# Lecture notes: designing a nanobody against a basic, partly aromatic protein surface

The target was UPF0248 protein D1868_05840 from Sulfolobales; the sequence used may be one domain of it. The site posed a mixed chemical problem. Much of it was basic, with Arg25, Arg27, Arg60, Arg74 and Lys79, plus His59 and His77. Among these charges sat Tyr46 and Tyr75 and the greasy side chains of Ile62 and Ile78. A binder therefore had to deal with positive charge and with flat or oily surface at once.

The binder was a nanobody, a single antibody domain that makes most of its contacts through three loops, CDR1 to CDR3. Its residues are numbered sequentially along the chain, not by an antibody scheme. Structures and binding effects alike were computed here, not measured. Each variant was compared with the parent sequence, meaning the best design up to that point.

Target sequence: MRIRDVINRVLWSEEEKSKFILVIRDRAKGSSEIPFERIERVDNTYIYLKDTEDVIPLHRVIEIRKEGKLYWSRYAHIK

Starting nanobody, the first parent sequence: EVQLQESGGGLVQAGGSLRLSCAASGSLSRYWEFGWYRQAPGKQREVVAVILDDGTTYYVDSVKGRFTISRDNAKNTVYLQMNSLKPEDTAVYYCNVKDWDDPDESEWGKGTLVTVSS

Folding the sequences together gives this model.
Amino acid sequence: MRIRDVINRVLWSEEEKSKFILVIRDRAKGSSEIPFERIERVDNTYIYLKDTEDVIPLHRVIEIRKEGKLYWSRYAHIK
Amino acid sequence: EVQLQESGGGLVQAGGSLRLSCAASGSLSRYWEFGWYRQAPGKQREVVAVILDDGTTYYVDSVKGRFTISRDNAKNTVYLQMNSLKPEDTAVYYCNVKDWDDPDESEWGKGTLVTVSS
């Protein structure tokens, strides 16, 4: 399943999206966590946030976590 | 625009070794992920190995212990050391990089053919 479709599935789960965290690569910190509550929408290239004009490129997403547990990983098929 | 050039492929007998190189047109500090992929005849392109900007590596199970991904920032080059080669490793090998700022993930070189004879 493509990462865009996974993100949309979570966004459509209004009551549960507060349980999800997006993990991205970050040049300064190595990785950063974005609560799904901050996500407005996603297209084929970017994730758009609610309270800023900043965007997150989809290609930098490495994991999605639900309640701290791995829900999706870019590297799930390799270790 | 990034330009990638793979080299080091060839014909080798099973059990042999090859070292593939992927030369980038600029500094490797532009990228956060470096990957080697391969495509055998009639199959889809598959990931072989990945190295991140922090040195973390990932390998597909079929190459673990035999292949090593590495990079040399001074030469703007990513390597795949392939040891104990098997006929199943026969494929065209491609490198790919993910730029911090450019979301285009489709930049691929021409590939380098590796043929492993039994």

1. For the variant with p.Asp54Thr in CDR2 and p.Asp99Glu in CDR3, the interface with the target was predicted to bind worse, so neither change was kept. In the parent sequence, Asp54 formed a salt bridge with target Arg25, and the backbone of Asp99 hydrogen-bonded to target His59. The variant gave no reliable modeled arrangement. Threonine has no charge to offer Arg25, which may have contributed, but the two changes were not separated.

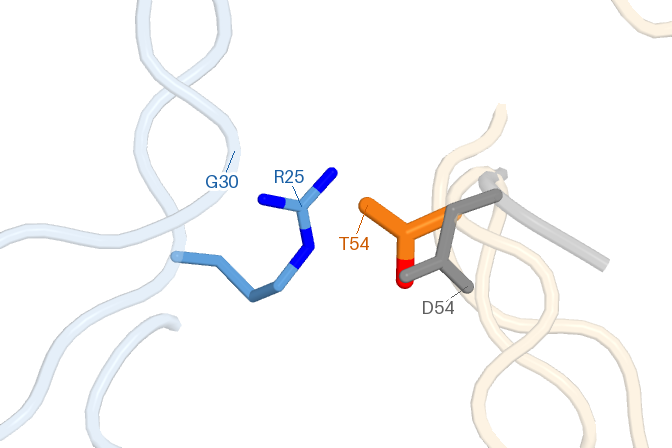
Close-up of p.Asp54Thr near target residues Arg25 and Gly30, with the old side chain in gray, the new one in orange and the target in blue. In every panel, a dashed line is a polar contact in that particular model; the description keeps to bonds found in a majority of the models.

2. When p.Asp54Val was modeled alone, the complex with the target was predicted to be strongly destabilized, and the parent sequence stood. The position was again the CDR2 aspartate that paired with target Arg25. Valine is uncharged and oily, so it could not replace that salt bridge, which probably explains much of the predicted loss. No trustworthy new contacts could be read from the model.

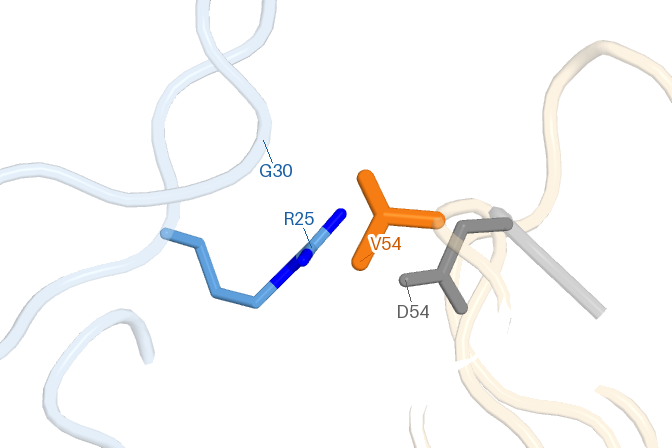
Close-up of p.Asp54Val, with target residues Arg25 and Gly30.

3. Taken on its own, p.Trp100Phe appeared to disfavor binding strongly in the prediction, and it was dropped. Trp100, in CDR3, lay against target Arg25, Asp26, Arg27 and Arg60. Phenylalanine is also aromatic but smaller, so it probably covered less of this group. The model did not settle on a dependable position for it.

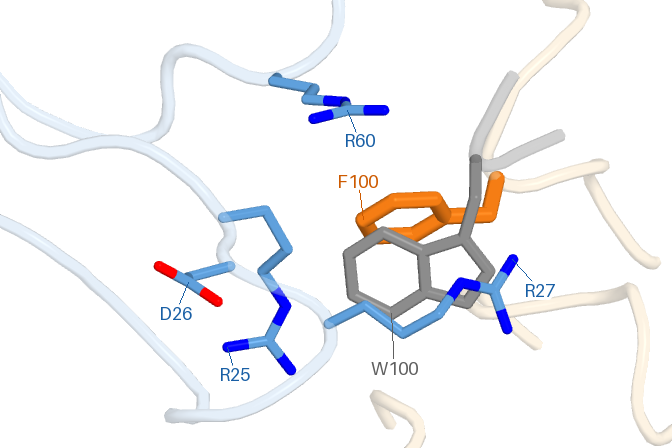
Close-up of p.Trp100Phe, with target residues Arg25, Asp26, Arg27 and Arg60.

4. What was modeled in this case was p.Tyr58Arg in CDR2 with p.Asp101Glu in CDR3, and the pair appeared to impair predicted binding to the target severely. The parent sequence was unchanged. Tyr58 had packed against target Tyr75, Ile78 and Lys79, while Asp101 had formed a salt bridge with target Arg27. An arginine beside Lys79 places like charges together, a plausible cost. Glutamate kept its negative charge, and its share of the result is unknown.

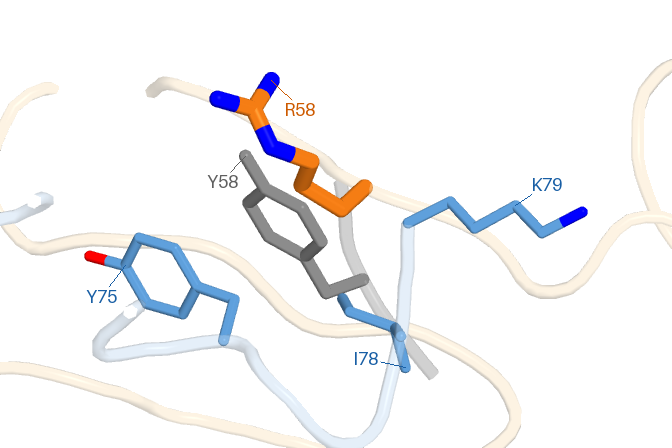
Close-up of p.Tyr58Arg, with target residues Tyr75, Ile78 and Lys79.

5. Predicted interface for p.Tyr58Leu with p.Lys98Arg against the target: likely better than that of the parent sequence. Both changes were carried forward. In CDR2, Leu58 kept the packing on target Tyr75, Ile78 and Lys79. In CDR3, Arg98 kept the contact with His59 and added one with Arg74, despite their like charges. Elsewhere, binder Val47 lost its packing on His77, and Lys64 lost its packing on Lys79. An oily leucine may suit Ile78, but the gain cannot be assigned to either change.

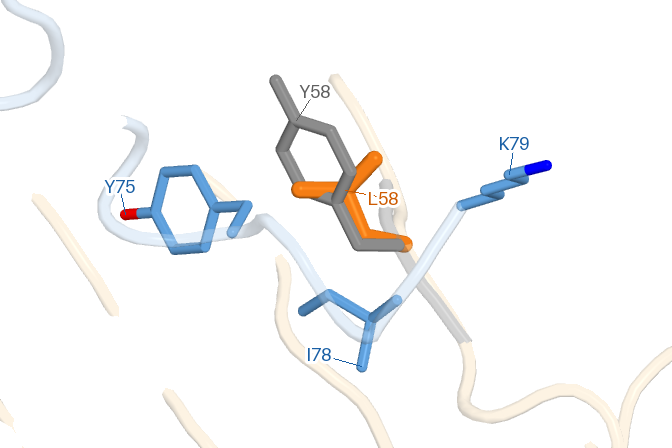
Close-up of p.Tyr58Leu, with target residues Tyr75, Ile78 and Lys79.

6. For the p.Trp32Tyr variant, the interface with the target was predicted to bind far worse, and tryptophan was retained. This CDR1 residue packed on target Arg25, Arg60 and Ile62. Tyrosine keeps an aromatic ring but is smaller and carries a hydroxyl group, so it was probably a poorer cover for this mix of charged and oily side chains. Its modeled placement was too uncertain to list new contacts.

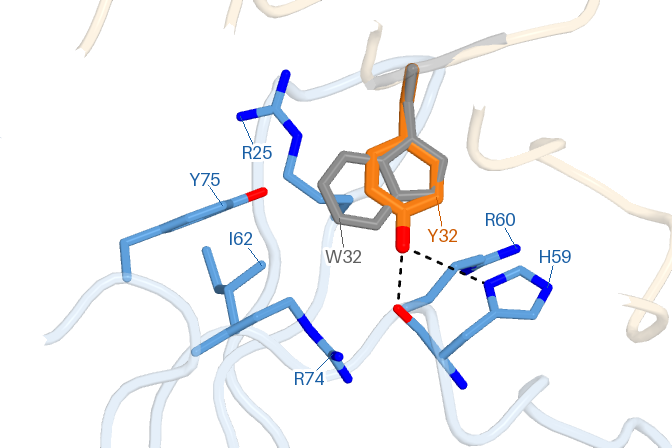
Close-up of p.Trp32Tyr, with target residues Arg25, His59, Arg60, Ile62, Arg74 and Tyr75.

7. When p.Leu52Arg in CDR2 and p.Arg98Gln in CDR3 were modeled together, the complex with the target was predicted to be heavily destabilized. Neither was adopted. Leu52 had only slight contact with target Arg25 and Tyr75, whereas Arg98 packed on His59 and Arg74. A new arginine near Arg25 would be expected to add repulsion. Glutamine removed a positive charge near Arg74, yet any relief did not rescue the pair.

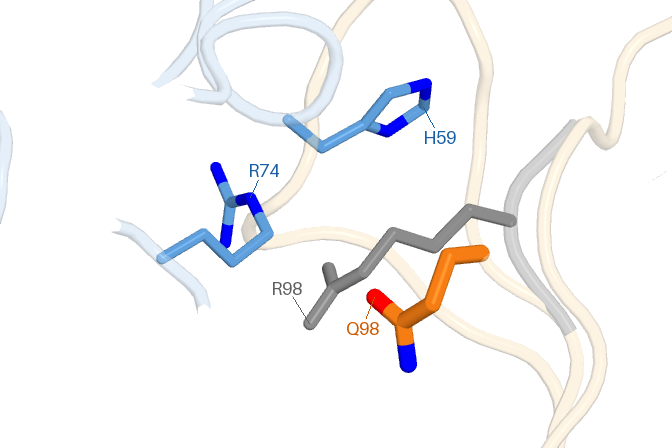
Close-up of p.Arg98Gln laid onto the earlier design's pose, with target residues His59 and Arg74.

8. Taken together, p.Asp54Glu and p.Tyr59Leu, both in CDR2, appeared to disfavor binding strongly in the prediction, and the parent sequence carried on. Asp54 formed the salt bridge with target Arg25; Tyr59 shared a backbone-to-backbone hydrogen bond with target Lys79. Glutamate kept the charge, and leucine still has a backbone, so the listed contacts do not explain the result. Nor can it be pinned on one of the two.

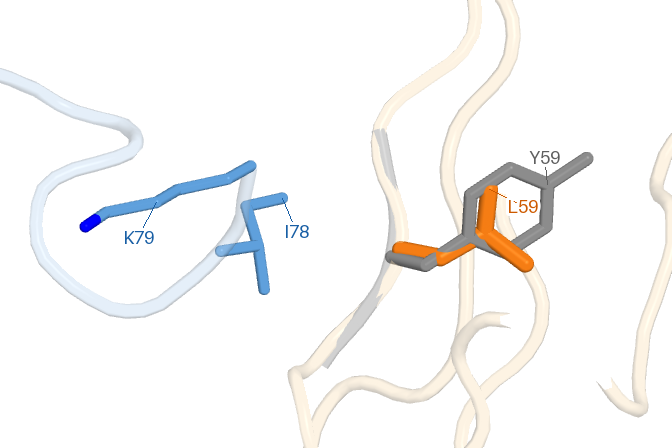
Close-up of p.Tyr59Leu laid onto the earlier design's pose, with target residues Ile78 and Lys79.

9. What was modeled in this case was p.Trp32Leu in CDR1 with p.Leu58Tyr in CDR2, the latter restoring the starting residue, and the pair appeared to impair predicted binding to the target severely. Both were rejected. Trp32 covered target Arg25, Arg60 and Ile62; Leu58 packed on Tyr75, Ile78 and Lys79. Leucine is much smaller than tryptophan and not aromatic, a likely part of the cost. The separate effect of restoring Tyr58 remained hidden.

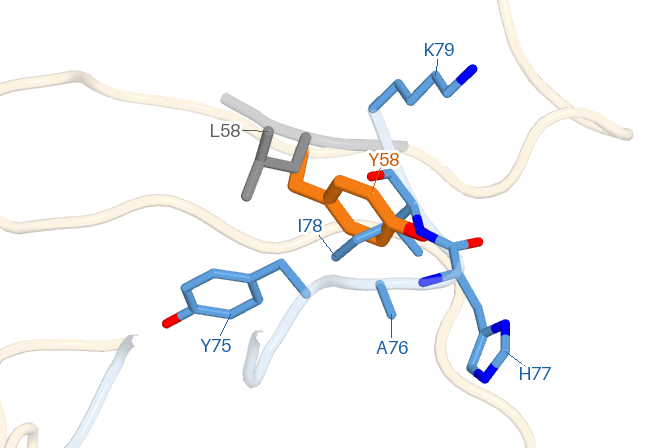
Close-up of p.Leu58Tyr laid onto the earlier design's pose, with target residues Tyr75, Ala76, His77, Ile78 and Lys79.

10. Predicted interface for p.Asp101Asn against the target: likely far worse than that of the parent sequence, which kept its aspartate. Asp101, in CDR3, formed a salt bridge with target Arg27. Asparagine is nearly the same size but neutral, so this single change points to the lost negative charge as the probable cause. The model offered no secure substitute contact.

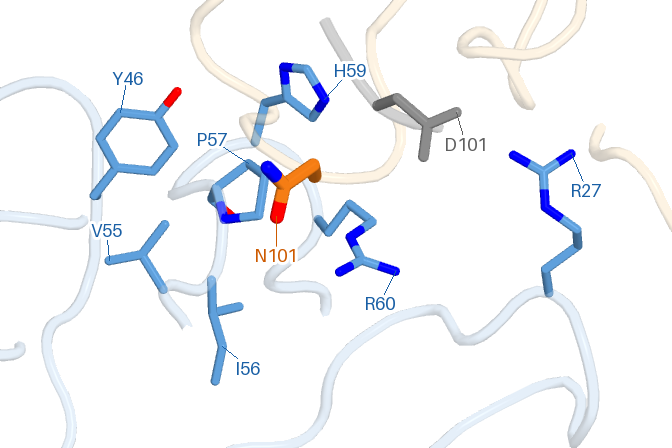
Close-up of p.Asp101Asn laid onto the earlier design's pose, with target residues Arg27, Tyr46, Val55, Ile56, Pro57, His59 and Arg60.

11. For the p.Glu33Met variant, the interface with the target was predicted to bind far worse, and the change was not kept. Glu33, in CDR1, both hydrogen-bonded to and packed against target Tyr75. Methionine could still offer oily bulk, but it has neither the charge nor the hydrogen-bonding ability of glutamate. Losing that polar partner probably mattered, though no firm model of the new contact was available.

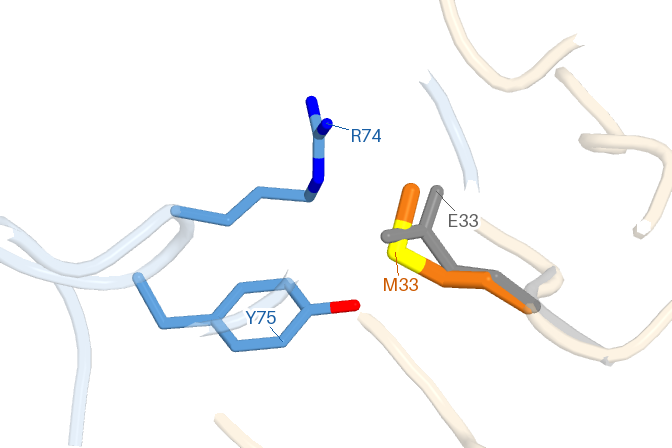
Close-up of p.Glu33Met laid onto the earlier design's pose, with target residues Arg74 and Tyr75.

12. When p.Asp99Tyr was modeled, the complex with the target was predicted to be greatly destabilized, so Asp99 stayed. Its listed contact, in CDR3, was a hydrogen bond from its backbone to target His59. Since tyrosine also has a backbone, that contact alone does not explain the loss. Removing a negative charge from a strongly basic neighborhood is one possible reason.

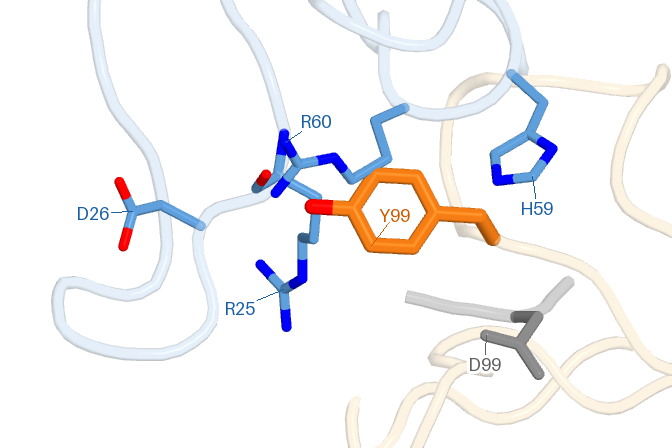
Close-up of p.Asp99Tyr laid onto the earlier design's pose, with target residues Arg25, Asp26, His59 and Arg60.

13. Taken together, p.Asp99Met and p.Asp101Thr appeared to disfavor binding strongly in the prediction, and neither entered the parent sequence. These CDR3 changes affected the backbone contact with target His59 and the salt bridge with target Arg27. Both replacements are neutral, so the loop lost two negative charges facing a basic surface. That fits the predicted drop, but the pair does not show how much each contributed.

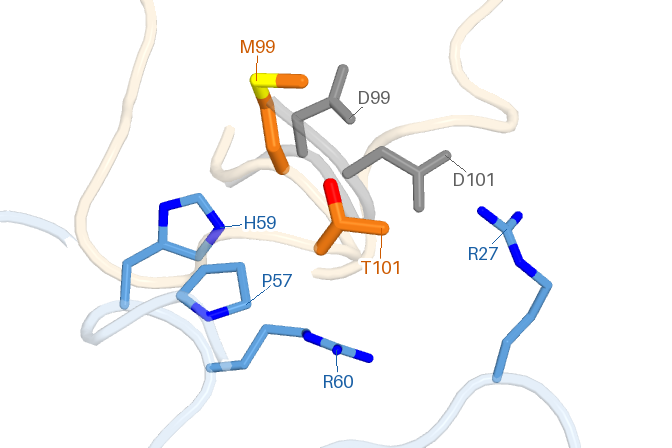
Close-up of p.Asp101Thr and p.Asp99Met laid onto the earlier design's pose, with target residues Arg27, Pro57, His59 and Arg60.

14. What was modeled in this case was p.Leu52Tyr in CDR2 with p.Arg98Gln in CDR3, and the pair appeared to impair predicted binding to the target severely. The parent sequence was left alone. Leu52 sat at the edge of target Arg25 and Tyr75, while Arg98 packed on His59 and Arg74. Tyrosine is bulkier than leucine and may have fitted poorly, but glutamine was present too, so the cause stays open.

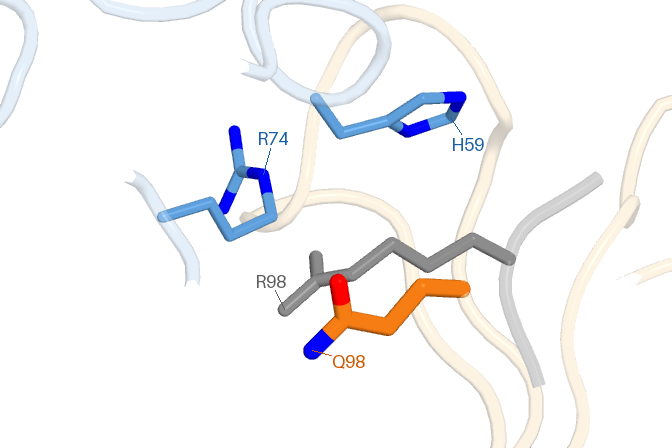
Close-up of p.Arg98Gln laid onto the earlier design's pose, with target residues His59 and Arg74.

15. Predicted interface for p.Asp99Thr with p.Asp101Asn against the target: likely far worse than that of the parent sequence, and both were set aside. Asp99 made its backbone hydrogen bond to target His59, and Asp101 its salt bridge with target Arg27. Asparagine at 101 had already been predicted to be very costly alone, probably through loss of charge. Whether threonine at 99 added to the damage cannot be told.

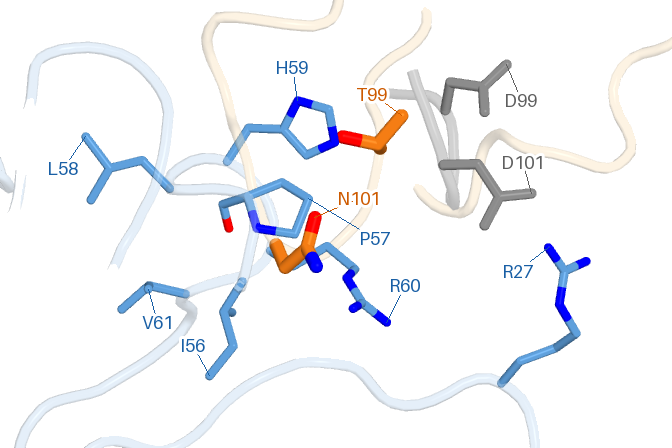
Close-up of p.Asp101Asn and p.Asp99Thr laid onto the earlier design's pose, with target residues Arg27, Ile56, Pro57, Leu58, His59, Arg60 and Val61.

16. For the p.Pro103Gly variant, the interface with the target was predicted to bind far better, and glycine joined the parent sequence. In CDR3, Pro103 had packed on target Thr45 and Tyr46, with a backbone hydrogen bond to His59. Gly103 instead made a backbone hydrogen bond to Tyr46. The contact list alone does not account for so large a gain; glycine's small size and greater flexibility may have let the loop settle more favorably.

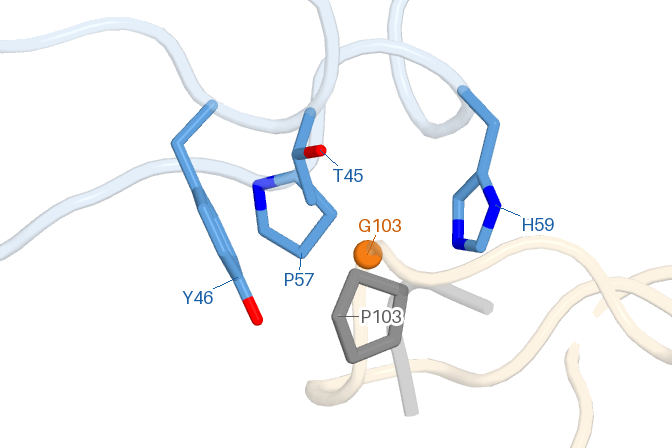
Close-up of p.Pro103Gly, with target residues Thr45, Tyr46, Pro57 and His59.

17. When p.Tyr59Glu in CDR2 and p.Gly103Asn in CDR3 were modeled together, the complex with the target was predicted to be severely destabilized, and neither was retained. Tyr59 had its backbone-to-backbone hydrogen bond with target Lys79, and Gly103 its backbone hydrogen bond to target Tyr46. Asparagine is larger and less flexible than glycine, which may have disturbed the loop. The contribution of glutamate was not isolated.

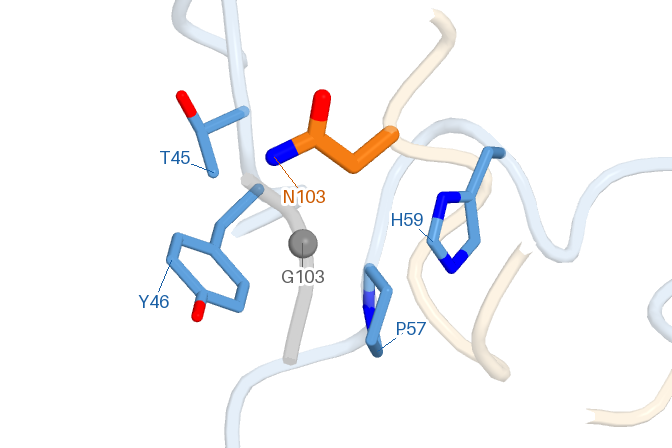
Close-up of p.Gly103Asn laid onto the earlier design's pose, with target residues Thr45, Tyr46, Pro57 and His59.

The best design overall was the starting nanobody with p.Tyr58Leu, p.Lys98Arg and p.Pro103Gly. It was predicted to bind far better than the starting sequence.

Final nanobody sequence: EVQLQESGGGLVQAGGSLRLSCAASGSLSRYWEFGWYRQAPGKQREVVAVILDDGTTLYVDSVKGRFTISRDNAKNTVYLQMNSLKPEDTAVYYCNVRDWDDGDESEWGKGTLVTVSS

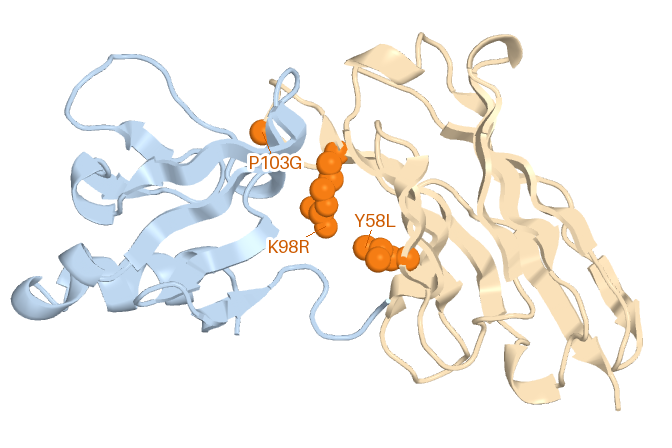
The whole final complex, with the target in pale blue, the binder in pale orange and the side chains that differ from the start as orange spheres.

**What this target wants from a binder**

The predictions favor a binder that sets negative charge against the target's arginines. Asp101 should stay aspartate to pair with Arg27: the neutral asparagine was predicted to be very costly alone, and glutamate was tried only alongside another change. Asp54, facing Arg25, also needs its charge, as valine showed; glutamate there remains unresolved. Asp53 also paired with Arg25 but was never varied. Asp99 is best kept, although its listed contact runs through the backbone and the reason is less certain.

Large aromatic side chains are favored at Trp32, over Arg25, Arg60 and Ile62, and at Trp100, over Arg25, Asp26 and Arg27. Smaller aromatic rings were predicted to fall well short at both. Glu33 should keep its polar contact with Tyr75.

At position 58, an oily leucine suits Tyr75, Ile78 and Lys79, and at position 98 arginine reaches His59 and Arg74, but their shared gain was never divided. Glycine at 103 had the clearest predicted benefit, and a bulkier residue there is a risk. Changes at Leu52 and Tyr59 fared badly only in combination, so caution there is sensible but unproven. Above all, the predictions advise against neutralizing the acidic residues, trimming the tryptophans, or adding positive charge beside Arg25 or Lys79.